The target is a universal stress protein from Halobacteria.

Target sequence: MTYENVLVTTDGSGGVQDSVTQALEIAERANATVHALYVVDDSVRRRVAAAAWPSDDIRVEAENAVASIGGAASRAGLDAETEIREGTPADEILAYVDEHDVDLVVMGTHGRTGPERAVLGSTTERVLRRADVPVLVVRATEHPA

Starting binder sequence: GPGDVYAAFPDDPDDDAPVRVTADNVDEFVERLPDRRLNVRIPPELAYEAADALTSPEKAAAFLRKVAQ

This is the structural model for those sequences.
Amino acid sequence: MTYENVLVTTDGSGGVQDSVTQALEIAERANATVHALYVVDDSVRRRVAAAAWPSDDIRVEAENAVASIGGAASRAGLDAETEIREGTPADEILAYVDEHDVDLVVMGTHGRTGPERAVLGSTTERVLRRADVPVLVVRATEHPA
Amino acid sequence: GPGDVYAAFPDDPDDDAPVRVTADNVDEFVERLPDRRLNVRIPPELAYEAADALTSPEKAAAFLRKVAQ
């Protein structure tokens, strides 16, 4: 296994826990750098900004989500890079891949906006179709075990 | 089902969604592997095997045939 830069994307929800666990295991086996990326969706931010949305709450959530992944990677002895971006999630994920020479993307099947049994979220489907590197979409289990 | 594997070729303009890998379609996927990147959706227990399989066309073909059974 020859991966050097593994990207895992998170939206802070429990729906991505399986993908994070698997990304860390893959990266550990490959001795890869772990990249944790949270993208704040512009469309959500615009809706909340019209109601004087407190940006500090979403920023703290994003910081905690990527820090949790970075901490787990460091405890496994891996280099970790964490980042928060704002924009269209699929576009920012694809840009990150190019900018950091990511060679594997790991994503979940649903995030904060999808139902538990949704097949794919729109961000995941768009990344699957457009990425120039392998994308593993890890299906979330319906029951935490 | 929960063990199902879905596959897509991201560079194919006619491919607009991942397709479940079955015994009926696996040969089509395998024929295209040398020329295209493969993306997969997998259950968590297959993630490590899938990640290793995607490192070469030969491993990817073997993986797809295995999950198509």
């Amino acid at each position: 296994m020859t991966y050097e830069n593994v990207l895992v994307t998170t939206d802070g929800s429990g729906g991505v826990q399986d993908s994070v666990t698997q990304a860390l295991e893959i990266a550990e086996r490959a001795n890869a750098t772990v990249h944790a990326l949270y993208v704040v969706d512009d469309s959500v931010r615009r809706r909340v900004a019209a109601a004087a949305w407190p940006s500090d709450d979403i920023r703290v959530e994003a910081e905690n989500a990527v820090a949790s992944i970075g901490g787990a990677a460091s405890r496994a002895g891996l280099d970790a890079e964490t980042e928060i971006r704002e924009g269209t999630p699929a576009d920012e994920i694809l840009a990150y891949v190019d900018e950091h020479d990511v060679d594997l993307v790991v994503m979940g099947t649903h995030g904060r906006t999808g139902p538990e049994r949704a097949v794919l979220g729109s961000t995941t489907e768009r990344v699957l179709r457009r990425a120039d590197v392998p994308v593993l979409v890890v299906r979330a289990t319906e029951h935490p075990a | 089902g929960p063990g199902d594997v879905y596959a897509a070729f991201p560079d194919d303009p006619d491919d607009d969604a991942p397709v479940r890998v079955t015994a009926d379609n696996v040969d089509e996927f395998v024929e295209r592997l040398p020329d295209r990147r493969l993306n997969v959706r997998i259950p968590p227990e297959l993630a490590y095997e899938a990640a290793d399989a995607l490192t070469s066309p030969e491993k990817a073909a073997a993986f797809l045939r295995k999950v198509a059974q």

Every structure and effect on binding described here came from a prediction model, so each is a plausible estimate rather than a measurement.

## Design 1: T55K

With the starting binder as the reference, T55K, in its second helix, scored far below it. Thr55 had rested against the target's Met1 and Tyr3. The lysine variant could not be placed with confidence, so its contacts are unknown, but a long, charged side chain probably suited this largely nonpolar patch poorly.

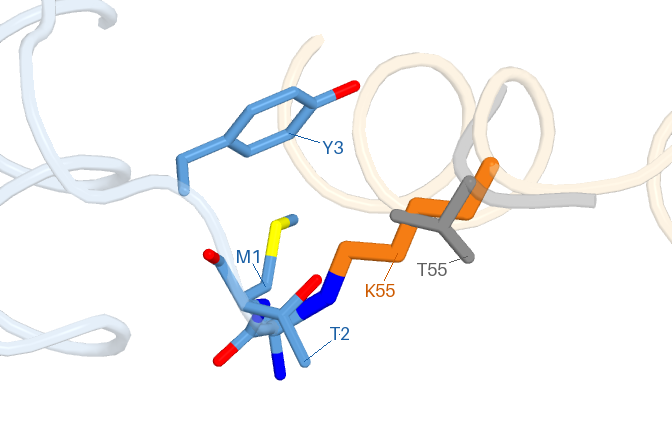
T55K, with the old side chain in gray, the new one in orange and target residues Met1, Thr2 and Tyr3 in blue. Only one of the repeated predictions is pictured each time, with dashes for its possible hydrogen bonds; the discussion ignores those that don't recur across predictions.

## Design 2: A47I

Predicted affinity was far lower with A47I, in the same helix. Ala47 had sat against the target's Gln22, and no reliable binding position emerged for the variant. An alanine at an interface often marks a close approach, and there may have been no room for branched isoleucine.

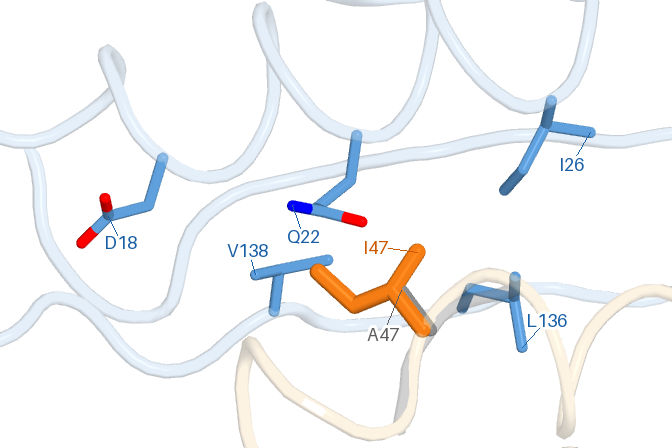
A47I, laid onto the reference pose, with target residues Asp18, Gln22, Ile26, Leu136 and Val138.

## Design 3: L54R

L54R, also in the second helix, underperformed the reference in silico by a wide margin. Leu54 had made a hydrophobic contact with the target's Pro134. Arginine left the complex uncertain, plausibly because it brought a charge to a surface that could not compensate for it.

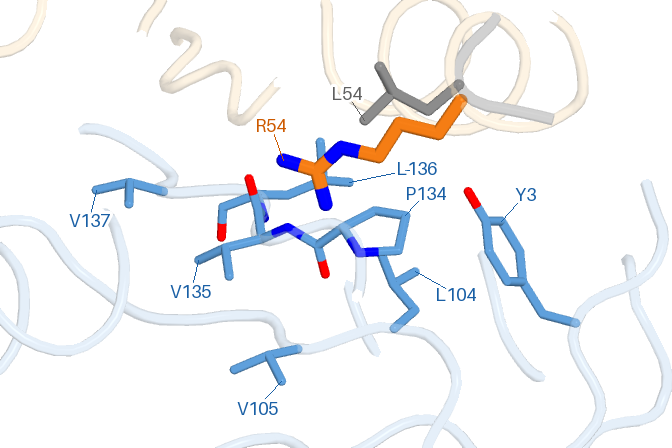
L54R, superimposed on the reference pose, with target residues including Tyr3, Leu104, Pro134 and Leu136.

## Design 4: P44D

P44D, at the start of the second helix, scored far below the reference. Pro44 had nestled against the target's Asp18, Val138 and Arg139, whereas the variant had no dependable placement. Aspartate may have both sacrificed the ring's packing and repelled Asp18.

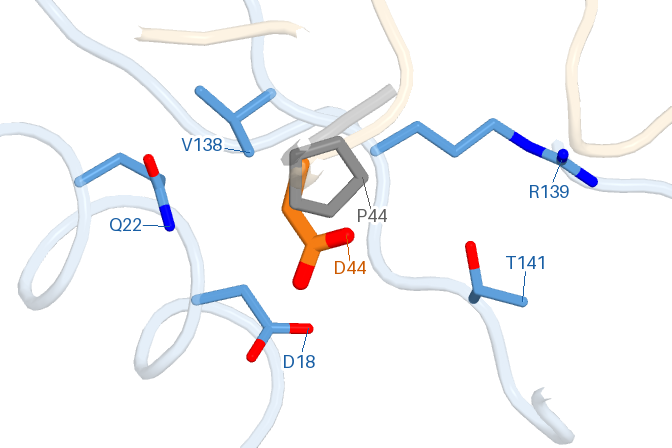
P44D beside target residues Asp18, Gln22, Val138, Arg139 and Thr141.

## Design 5: P43E

One position earlier, in a loop, P43E left predicted affinity about the same. Pro43 had only grazed the target's Arg139. Glutamate packed against that arginine and formed a salt bridge, but the binder's Pro44 lost its own contact with it. Gain and loss may have cancelled, and the change was not kept.

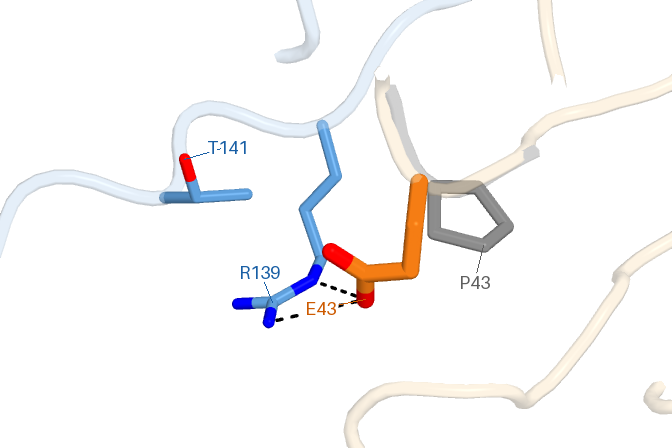
P43E with target residues Arg139 and Thr141.

## Design 6: D16G

The loop change D16G scored level with the reference and was not carried forward. Asp16 had brushed the target's Glu125 and Arg129, and glycine retained only a faint contact with Arg129. This side chain seemed to contribute little here.

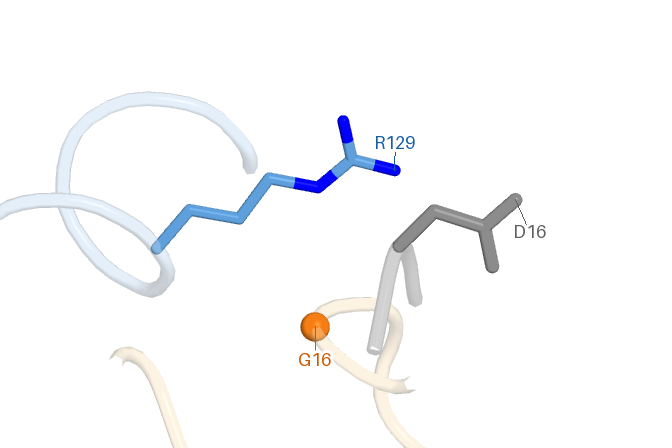
D16G near the target's Arg129.

## Design 7: L54Q

L54Q lowered predicted affinity. Leucine had lain against the target's Pro134, and with glutamine the binding arrangement became unclear. Glutamine is neutral and near leucine in size, which may explain why it cost less than arginine. Both results suggested a preference for a hydrophobic side chain.

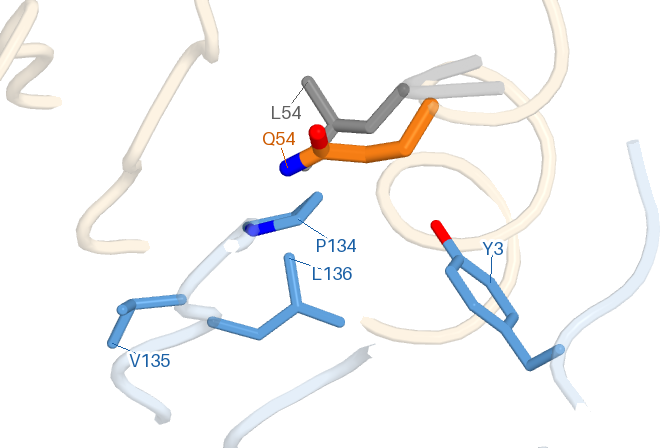
L54Q among target residues Tyr3, Pro134, Val135 and Leu136.

## Design 8: R37G

R37G, in the loop before the binder's second strand, underperformed in silico. Arg37 had hydrogen-bonded to the backbone of the target's Asp132 and packed against Asp132 and Val133. The variant was not confidently positioned. Glycine offers no side chain for such contacts and may also have loosened the loop.

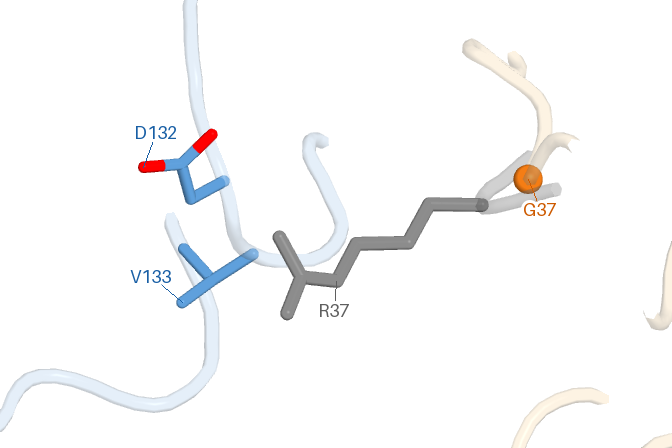
R37G, laid onto the reference pose, with target residues Asp132 and Val133.

## Design 9: P44V

Predicted affinity was much lower with P44V. Proline's fit against the target's Asp18, Val138 and Arg139 gave way to an uncertain complex. Since nonpolar valine fared poorly too, charge alone could not explain both results at this position. Proline's compact ring and restricted backbone probably mattered at the start of the helix.

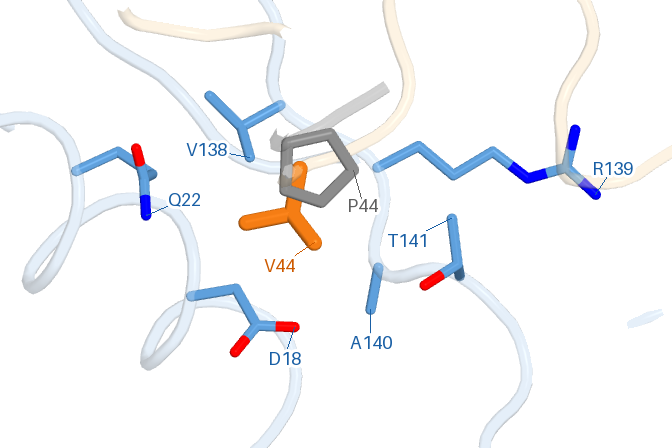
P44V with target residues including Asp18, Gln22, Val138 and Arg139.

## Design 10: A51I

In the second helix, A51I scored far below the reference. Ala51 had touched the target's Ile26 and made a hydrogen bond from its backbone to the target's Tyr3. No trustworthy pose was found with isoleucine. As at binder position 47, added bulk may have held the helix away from the target.

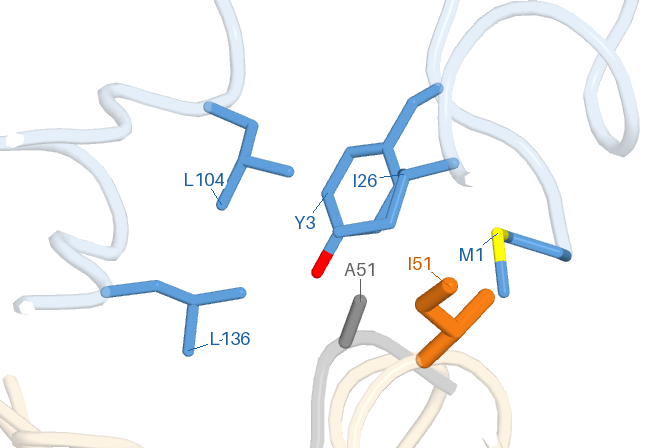
A51I, overlaid on the reference pose, with target residues Met1, Tyr3, Ile26, Leu104 and Leu136.

## Design 11: I42V

I42V, in the second strand, outperformed the starting binder in silico and became the reference. Valine kept isoleucine's backbone hydrogen bonds to the target's Val137 and Arg139 but lost its packing against Val138. These contacts do not explain the gain. Both residues favor strands, and the smaller may simply have fitted more comfortably.

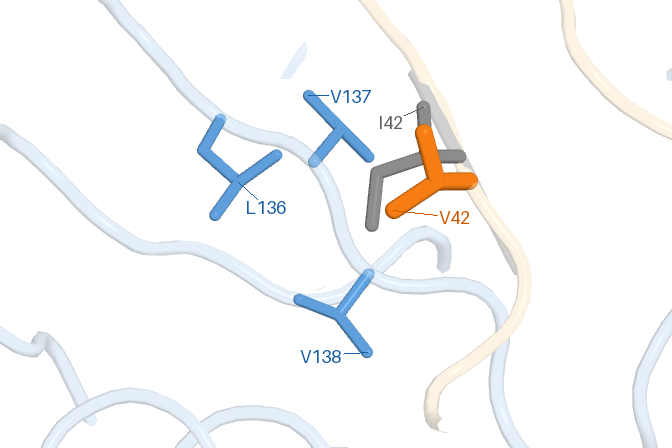
I42V alongside target residues Leu136, Val137 and Val138.

## Design 12: Y48D

Against the new reference, the helix change Y48D gave far lower predicted affinity. Tyr48 had spanned the target's Met1, Ile26 and Arg29. Aspartate reached only Arg29, forming a salt bridge, and the binder's Asp52 also lost contact with Met1. Even with another new salt bridge, from the binder's Asp16 to the target's Arg129, the charge pairs apparently did not repay the lost packing.

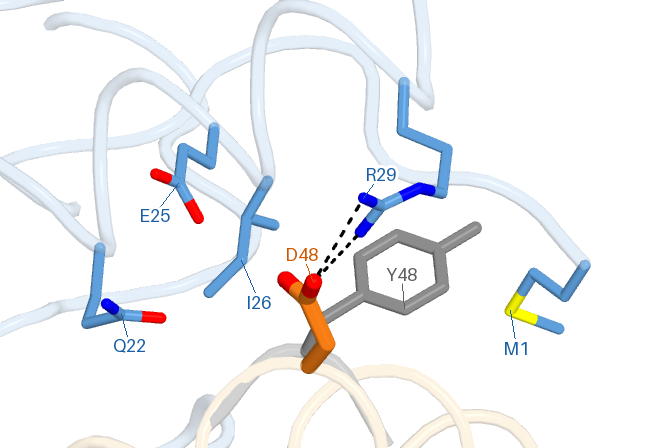
Y48D with target residues Met1, Gln22, Glu25, Ile26 and Arg29.

## Design 13: V42D

V42D underperformed heavily in silico. Val42 had paired through its backbone with the target's Val137 and Arg139, and the variant could not be reliably placed. Side chains matter even where the bonds belong to the backbone: aspartate forms strands poorly and is costly to bury, and either could have disrupted the pairing.

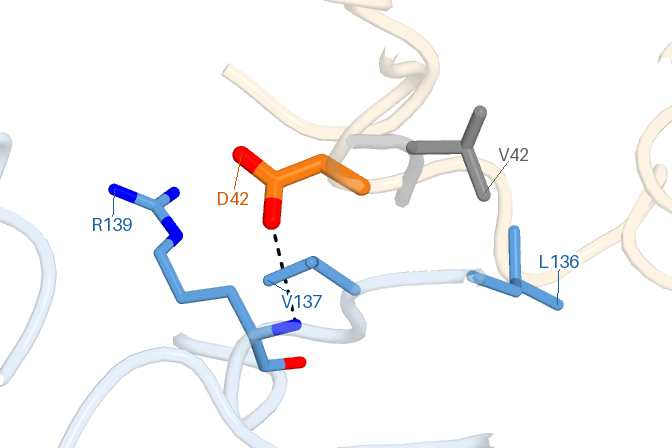
V42D next to target residues Leu136, Val137 and Arg139.

## Design 14: A50T

A50T, in the second helix, scored below the reference. Ala50 had scarcely reached the target's Leu136, while threonine packed against it. More contact therefore brought no benefit, perhaps because threonine is less suited to helices and put a hydroxyl near a hydrophobic side chain.

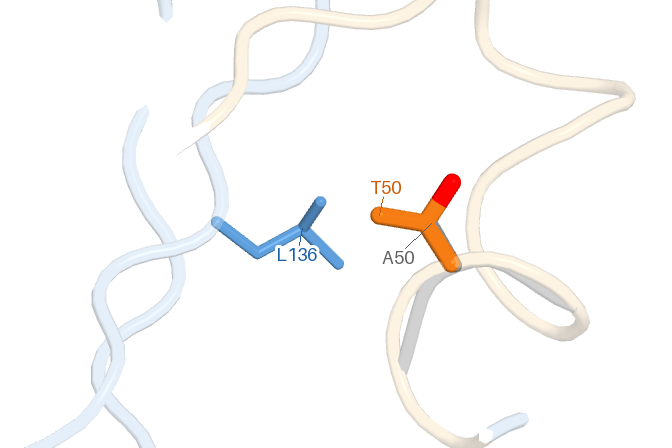
A50T and the target's Leu136.

## Design 15: V40L

Predicted affinity was far higher with the strand change V40L, which joined I42V in the reference. Val40 had made a backbone hydrogen bond with the target's Val137. Leu40 bonded to both Val135 and Val137, as valine had in the starting binder. The longer side chain may have seated the strand better, though this pairing alone does not account for so large a gain.

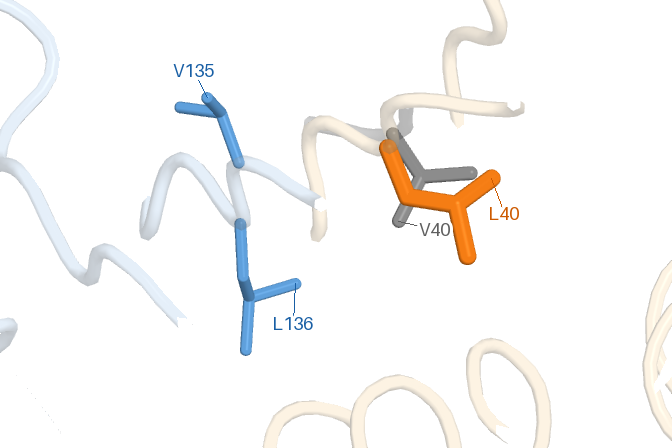
V40L beside target residues Val135 and Leu136.

## Design 16: A47Y

A47Y scored far below the updated reference. Alanine had fitted against the target's Gln22, and tyrosine, like isoleucine, left the binder without a convincing position. Similar results from two differently shaped large residues strengthened the inference that space was tight here.

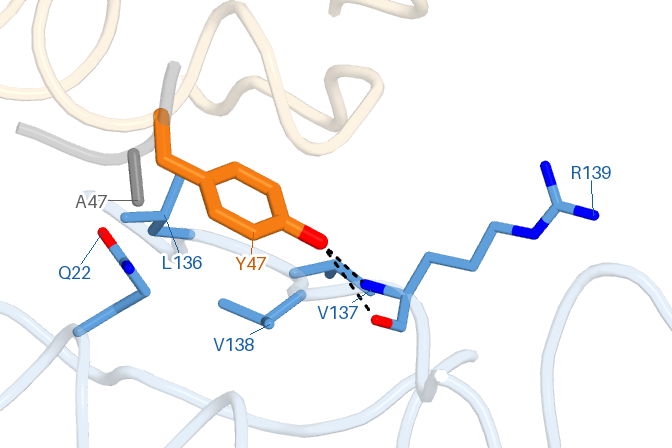
A47Y with target residues Gln22, Leu136, Val137, Val138 and Arg139.

## Design 17: N39F

N39F, in the second strand, roughly matched the reference in silico and was not retained. Asn39 had packed against the target's Leu128 and Val135 and hydrogen-bonded to their backbones. Phenylalanine gave up those bonds but extended the packing to the target's Leu120 and Val137, and the binder's Pro10 gained contact with Leu128.

Meanwhile, binder Leu40 lost its bond to target Val135, binder Arg37 left target Val133, and binder Arg41 came near the like-charged target Arg139. The extra hydrophobic contact seemed only to balance these costs.

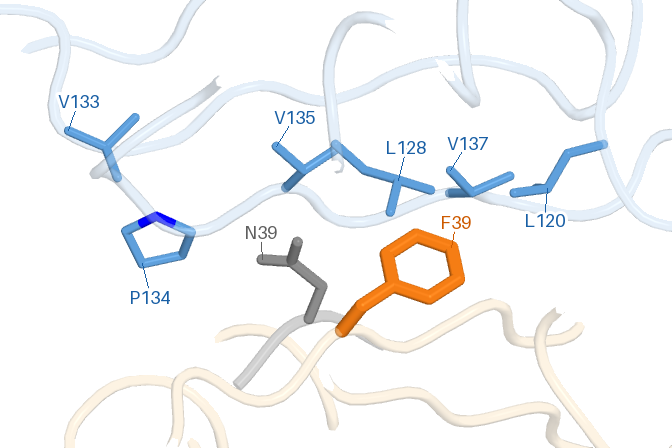
N39F among target residues including Leu120, Leu128, Val135 and Val137.

## Design 18: R41V

On the same strand, R41V scored above the reference and was carried forward. Arg41 had contacted the target's Thr109 and Val137, whereas valine lay against Val137 and Arg139. Elsewhere, the binder's Asp4 gained a backbone hydrogen bond to Arg139, and its Tyr6 packed against the target's Thr113 and bonded to the backbone of Gly114. Valine may have helped by favoring the strand and removing a positive charge from the vicinity of Arg139.

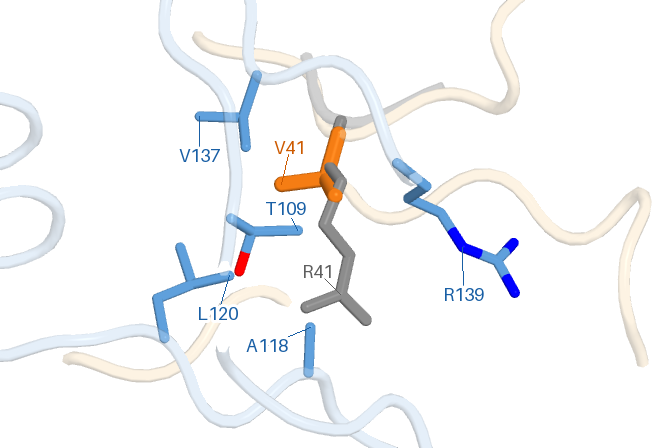
R41V with target residues Thr109, Ala118, Leu120, Val137 and Arg139.

## Design 19: Y48E

Y48E left predicted affinity essentially unchanged, so tyrosine stayed. Glutamate lost the ring's contacts with the target's Met1 and Ile26, kept Arg29 with an added salt bridge, and sat near the like-charged Glu25. The binder's Thr55 also lost contact with Met1.

These contacts resembled those of Y48D and do not explain the different outcome. Glutamate's longer reach and greater helix preference may have helped, or the reference, now carrying V40L+R41V as well, may have been more tolerant.

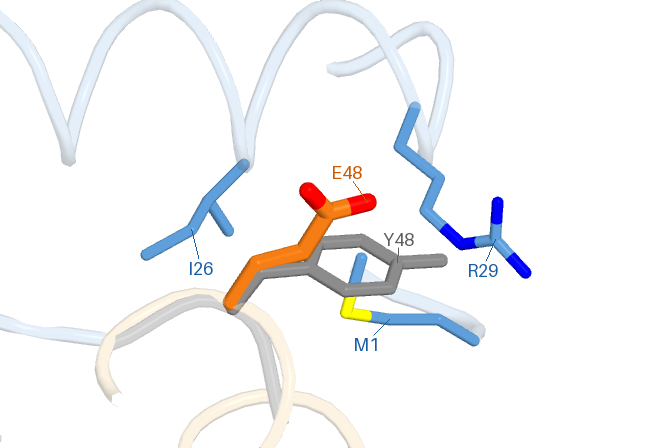
Y48E facing target residues Met1, Ile26 and Arg29.

## The final design

The best design carried V40L+R41V+I42V, three adjacent changes in the second strand. It scored far above the starting binder, and its interface was predicted with confidence.

Final binder sequence: GPGDVYAAFPDDPDDDAPVRVTADNVDEFVERLPDRRLNLVVPPELAYEAADALTSPEKAAAFLRKVAQ

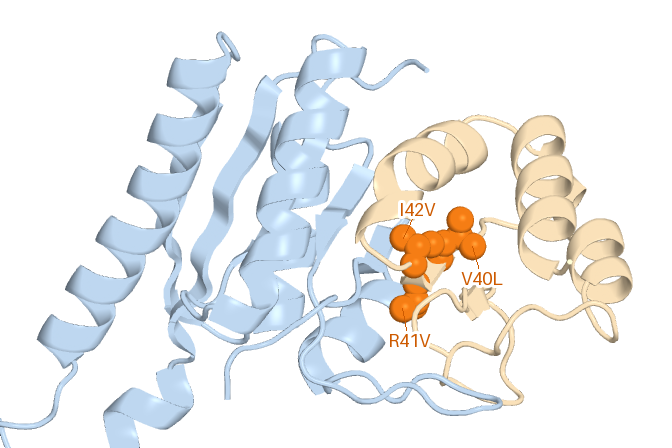
The whole final complex, with the target in pale blue, the binder in pale orange and the side chains that differ from the start as orange spheres.

## What this target wants from a binder

The predictions favored a binder strand paired backbone to backbone with the target's Val135, Val137 and Arg139. Nonpolar side chains did best there: leucine at binder position 40 and valine at 41 and 42. Position 39 accepted either asparagine's hydrogen bonds or phenylalanine's packing, and arginine was preferred to glycine at 37.

Along the binder's second helix, the predictions favored proline at 44, small alanines at 47, 50 and 51, hydrophobic leucine at 54 against the target's Pro134, and threonine over lysine at 55. Position 48, facing the target's Arg29, accommodated tyrosine or, in the final background, glutamate.

The modelled results argued against added bulk at binder positions 47 and 51, polar replacements at 50 and 54, and aspartate at 42, 44 or 48. No design whose changed residue formed a new salt bridge scored above its reference, which suggests that close fit and strand pairing mattered more to predicted affinity than added charge pairs.